The target is an HTH MerR-type domain-containing protein from unclassified Candidatus Omnitrophota, possibly just one domain of it: MATSSRLYGSIEAAKEIGISLRQLYHWVDSLRVVTPKRYPYGMRKFRRFTEKDILTLRKMKEIVDWGYTLTAAVNMLKEQQSTSDGTANHE

The starting binder is an antibody Fv: VH: QVQLVQSGAEVKKPGSSVKVSCKASGGTSSLHAISWVRQAPGQGLEWMGGILSLIGLPNYAQKFQGRVTITADESTSTAYMELSSLRSEDTAVYYCARKGNDDDSESPSTFGGLAIWGQGTTVTVSS VL: QSALTQPASVSASPGQSITISCTGTSSEQVNFPRASWYQQHPGKAPKLLIFDVSKRSSGVSHRFSGSKSGNTASLTISGLQAEDEADYYCSSLTRGPRIVFGTGTKVTVL

Numbering is sequential along each chain. HC and LC mark the binder's heavy and light chains, and unprefixed residues belong to the target. All structures and binding outcomes here are computed, with none measured.

The site centres on a helix running through R58 to W66 and the loop that follows. Initially, W66 touches HC A33, W47, L52, N59 and F111, plus LC P97. In CDR-H2, the backbone of HC S53, L54 and I55 hydrogen-bonds to E62. In CDR-H3, HC K99 forms a salt bridge with D65, and HC D102 forms one with K61. Each mutant is compared with the template, meaning the best design so far.

## HC P58E

With HC P58E, computed binding stays about level. This CDR-H2 proline only grazes H90, and the glutamate finds no lasting partner, although the pose shifts. The change is not kept.

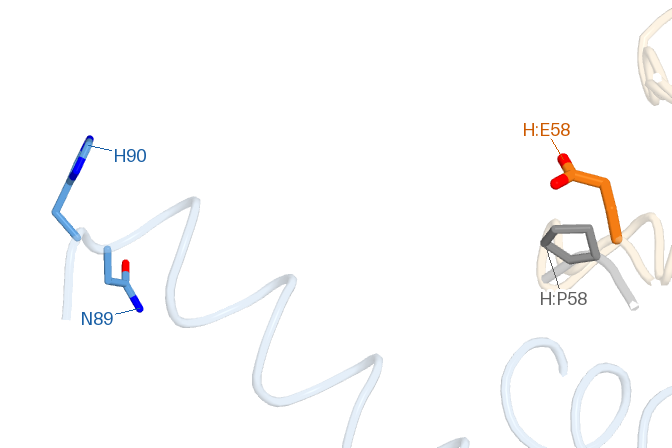
HC P58E near N89 and H90, with the old side chain gray, the new one orange and target residues blue. Throughout, dashed lines are the polar contacts of just the one model drawn; a bond that most other predictions lack is treated as absent in the text.

## LC N31S

LC N31S makes little difference to the modelled interaction and is set aside. Neither asparagine nor serine at this CDR-L1 position holds a contact with the target.

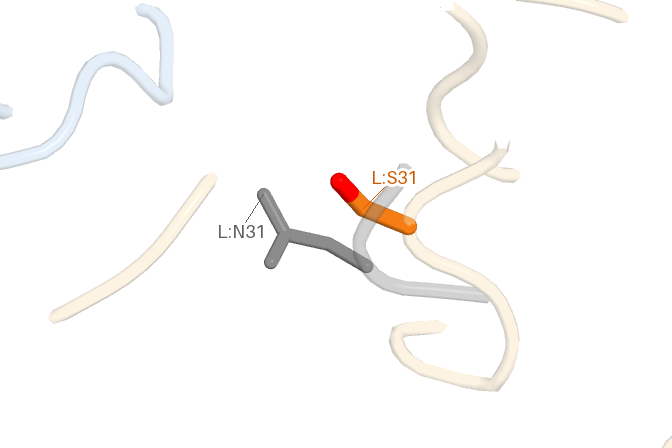
LC N31S, with the old binder overlaid on the new pose and no target residue near enough to draw.

## LC N31G

LC N31G also ties with the template in predicted binding. Glycine makes no stable contact either, suggesting that this side chain contributes little. The asparagine stays.

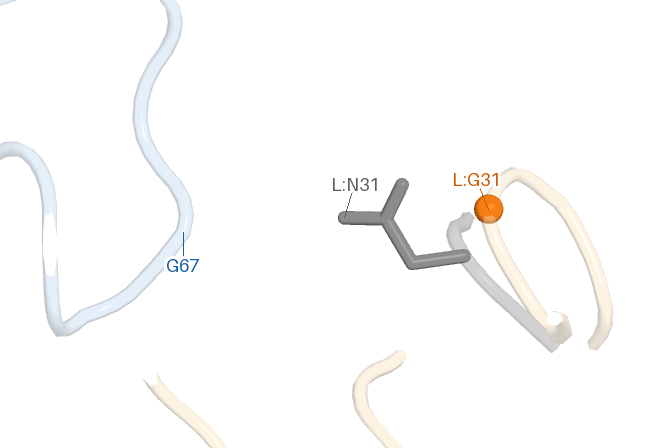
LC N31G, shown with G67.

## HC I55L + K99M

With HC I55L + K99M, the modelled interface improves, and this mutant becomes the template. HC L55 covers K59, I63 and Q80 as isoleucine did, but its backbone hydrogen bond moves from E62 to Q80. HC K99 paired with D65 while sitting near the like-charged K61, whereas methionine lies against W66.

The pose shifts: HC H32 now meets K61 and hydrogen-bonds to D65, while HC D102 loses both its K61 salt bridge and its awkward proximity to D65. Trading mixed electrostatics for nonpolar contact may help, but the two changes cannot be credited separately.

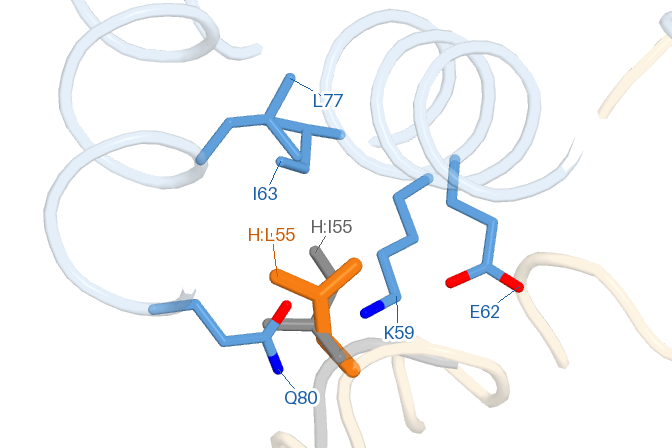
HC I55L among K59, E62, I63, L77 and Q80.

## HC S53R + LC N31L

Computed binding goes down sharply with HC S53R + LC N31L, and the pair is dropped. HC S53 had a backbone hydrogen bond to E62, while LC N31 had no steady partner. The mutant cannot be placed reliably on the target, so its contacts offer no explanation.

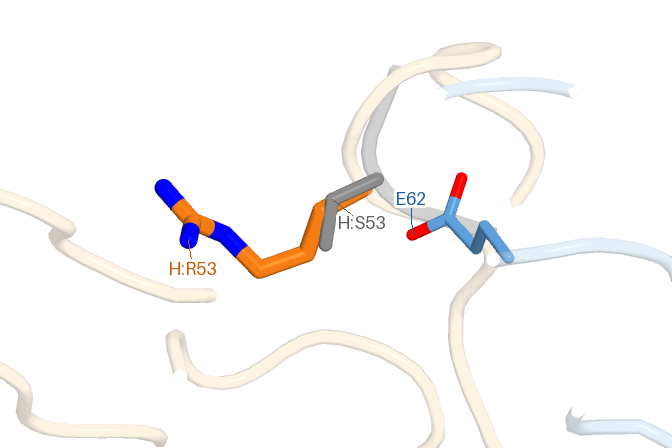
HC S53R beside E62.

## HC S53Y + M99A

HC S53Y + M99A is expected to hurt greatly and is not adopted. Tyrosine retains the backbone bond to E62, but alanine loses methionine's contact with W66, and HC H32 lets go of D65. HC E106 gains a salt bridge to R22 and HC F111 reaches W66, apparently without compensating. Either change could be responsible.

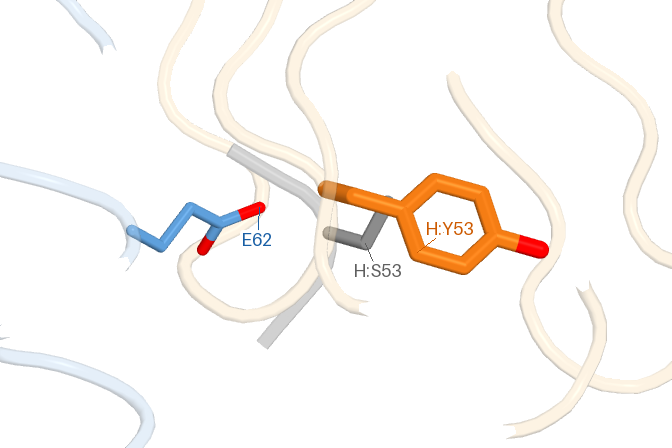
HC S53Y next to E62.

## HC F111Y

HC F111Y leaves the modelled interaction essentially unchanged. In this template the CDR-H3 ring only brushes D65, with or without the added hydroxyl. Phenylalanine remains.

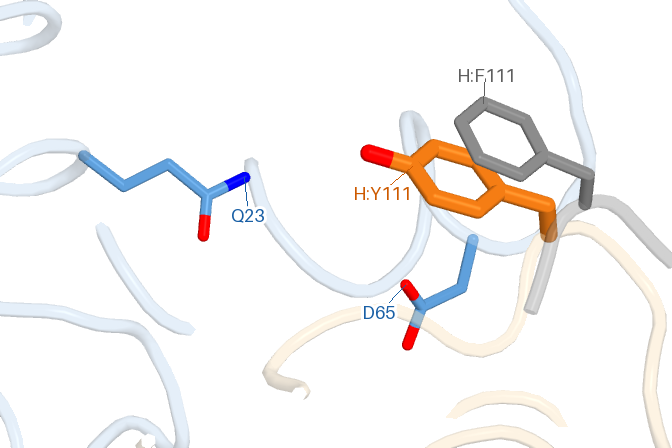
HC F111Y with Q23 and D65.

## HC S53R + S105Q

The modelled interface deteriorates badly with HC S53R + S105Q, so the template stands. The serines had supplied a backbone bond to E62 and a faint touch on S20, respectively, and the mutant has no dependable pose. HC S53R has now accompanied two large losses, which makes it the likelier cause, even though arginine might seem a natural partner for E62.

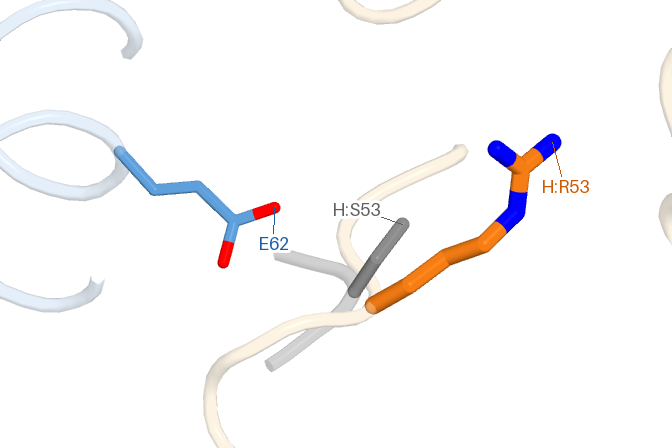
HC S53R, shown with E62.

## HC A33F + F111R

HC A33F + F111R is inferior by the score and is discarded. In CDR-H1, phenylalanine rests against W66 just as alanine did. HC R111, despite its positive charge, merely skims D65. The contacts do not account for the decline, although a large ring at HC 33 might crowd the tryptophan.

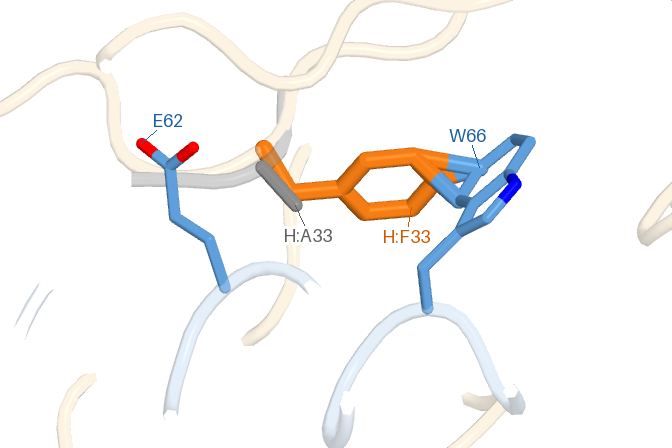
HC A33F near E62 and W66.

## HC L54V + G112D

With HC L54V + G112D, the modelled interaction gets much weaker, and neither change is kept. HC L54 lay across L55, R58, K59 and E62, while HC G112 sat at the edge of D65. No trustworthy pose emerges. Valine may be too short to span that patch, or aspartate may repel D65, but both ideas are conjecture.

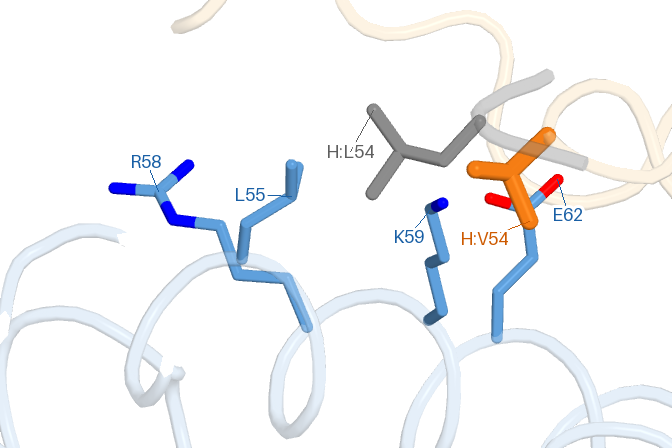
HC L54V with L55, R58, K59 and E62.

## HC S53E

HC S53E alone sends computed binding far down, so serine stays. The backbone bond to E62 survives, but the new carboxylate sits close to that residue's own negative charge. Repulsion is plausible here. Since the arginine and tyrosine mutants also fare poorly, limited room could be the shared problem, though only glutamate is tested by itself.

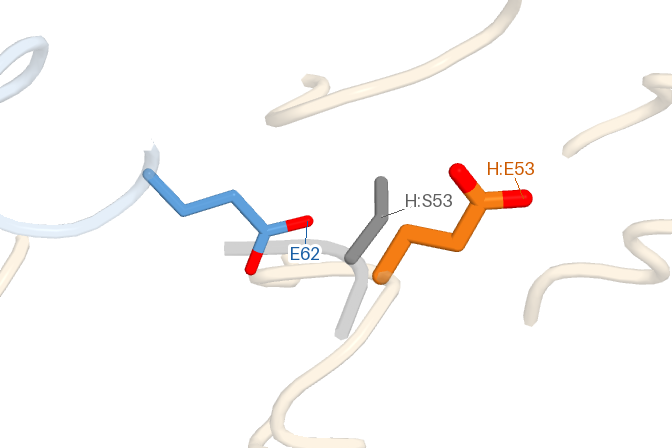
HC S53E alongside E62.

## HC P108A + LC L93A

HC P108A + LC L93A has little net effect on predicted binding and is not carried forward. A marginal contact at HC 108 moves from Q23 to D65, and LC 93 loses its light touch on W66 and G67. Gains and losses elsewhere may cancel: LC I99 reaches W66 as HC W47 leaves it, and LC R95 and G96 meet Y68 as LC P97 withdraws.

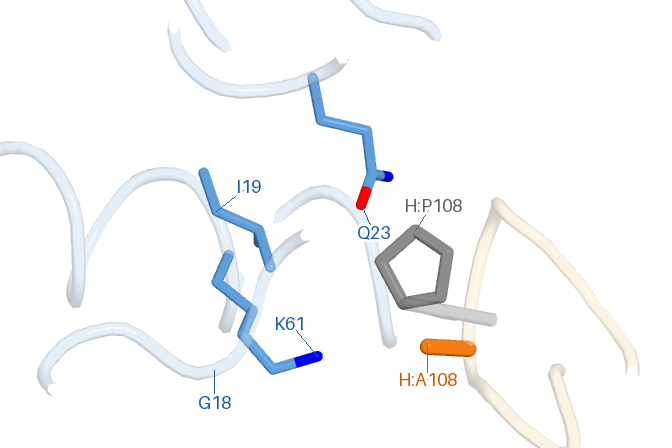
HC P108A with G18, I19, Q23 and K61.

## HC H32G

HC H32G makes the modelled interaction stronger and gives the next template. The CDR-H1 histidine touched K61, E62 and D65 and hydrogen-bonded to D65, whereas glycine scarcely reaches E62. HC S109 also loses a hydrogen bond to D65, while HC E106 gains a salt bridge with R22. Removing bulk may let the loops settle more comfortably, so a residue with many contacts is not necessarily an asset.

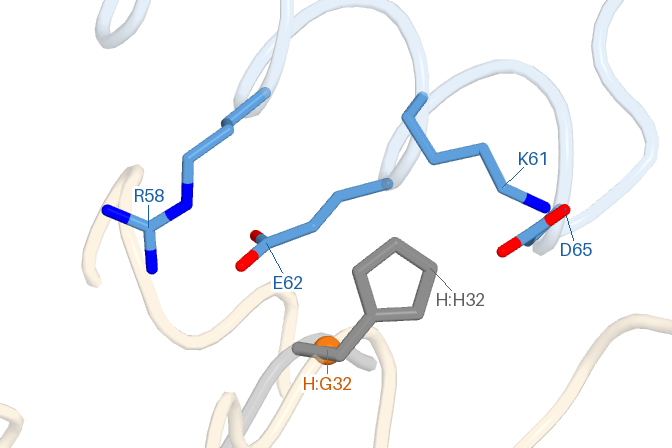
HC H32G facing R58, K61, E62 and D65.

## HC D104N + T110Y

Computed binding holds roughly steady with HC D104N + T110Y, and the template is retained. Both CDR-H3 positions remain peripheral. HC 104 goes from grazing S20, R22 and Q23 to grazing I19 and S20, and HC 110 trades a faint contact with V64 for one with D65.

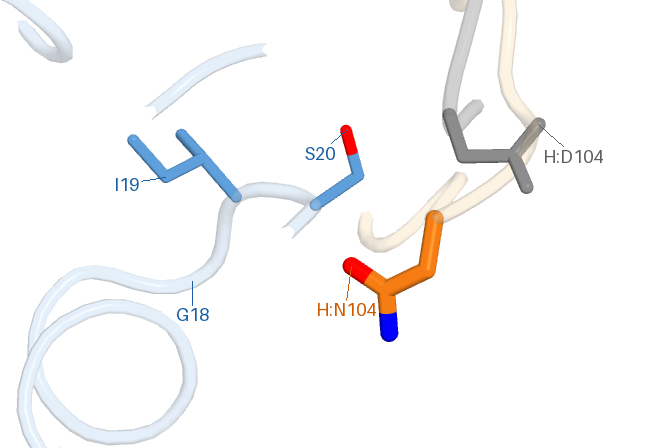
HC D104N near G18, I19 and S20, with the old binder overlaid on the new pose.

## HC A33G + LC P97G

With HC A33G + LC P97G, computed binding goes up, and both changes enter the template. Both original side chains pressed on W66, with the proline also touching Y68. Now HC G33 only brushes E62 and W66, while LC G97 keeps the backbone hydrogen bond to W66.

The pose shifts, bringing LC I99 onto W66 and forming a backbone-to-backbone hydrogen bond between HC G112 and D65, although HC E106 loses R22. Extra room or flexibility may allow a better fit, but neither glycine is tested alone.

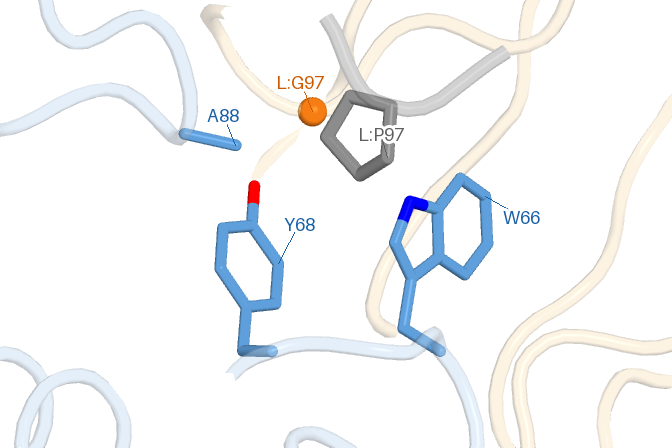
LC P97G with W66, Y68 and A88.

## HC L55I + P108R

HC L55I + P108R is expected to hurt and is left out. Isoleucine keeps the contacts with K59, I63 and Q80 and restores the backbone bond to E62. Where proline hardly touched Q23, arginine lies on G18 and I19 and makes a backbone hydrogen bond to K61. However, the pose shifts and LC I99 leaves W66, a loss that may outweigh these additions. Which change drives it is unresolved.

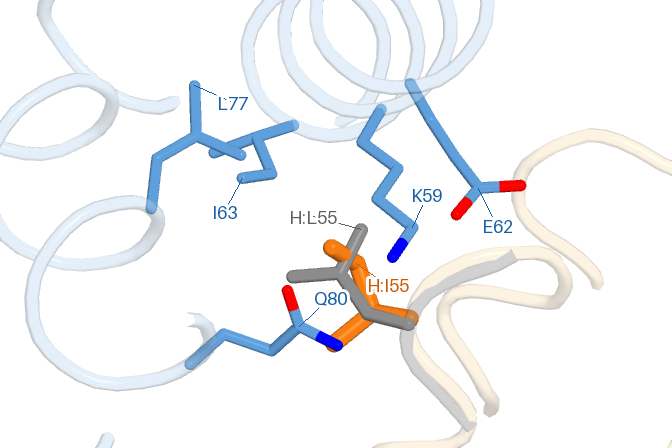
HC L55I among K59, E62, I63, L77 and Q80.

## The resulting design and its target

The best design carries HC H32G + A33G + I55L + K99M and LC P97G. Its interface is confidently modelled, and its predicted binding is far better than at the start.

Its sequence is: VH: QVQLVQSGAEVKKPGSSVKVSCKASGGTSSLGGISWVRQAPGQGLEWMGGILSLLGLPNYAQKFQGRVTITADESTSTAYMELSSLRSEDTAVYYCARMGNDDDSESPSTFGGLAIWGQGTTVTVSS VL: QSALTQPASVSASPGQSITISCTGTSSEQVNFPRASWYQQHPGKAPKLLIFDVSKRSSGVSHRFSGSKSGNTASLTISGLQAEDEADYYCSSLTRGGRIVFGTGTKVTVL

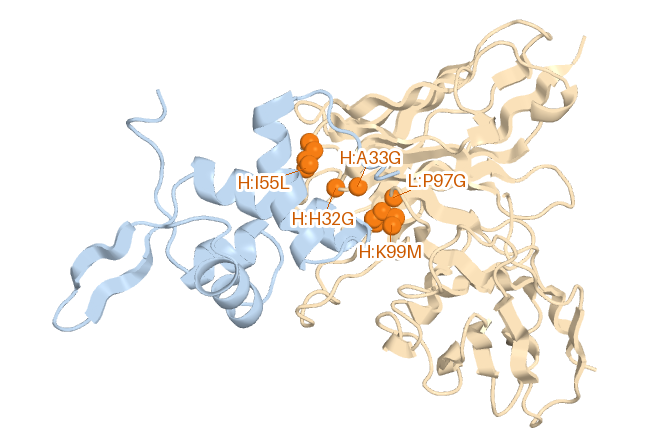
The final complex, with the target pale blue, the binder pale orange and side chains that differ from the start as orange spheres.

The predictions favor nonpolar side chains around W66, supplied by HC W47, L52 and M99 and LC I99. Leucines at HC 52, 54 and 55 cover the helix from R58 to I63, with HC L55 also reaching Q80. Most polar contacts use the binder's backbone: HC S53 and L54 bond to E62, HC F111 to V64, HC G112 to D65 and LC G97 to W66.

Small residues are favored close to the helix, namely glycine at HC 32, the glycine pair at HC 33 and LC 97, and serine at HC 53. Salt bridges appear dispensable, as the final interface has none, and the changes tried at the periphery bring no predicted gain.

The modelling argues against larger side chains at HC 53, most directly an acid beside E62. With less certainty, because these changes come in pairs, it also disfavors shortening HC L54 or M99, enlarging HC 33, putting aspartate at HC 112, and placing arginine at HC 108 or 111.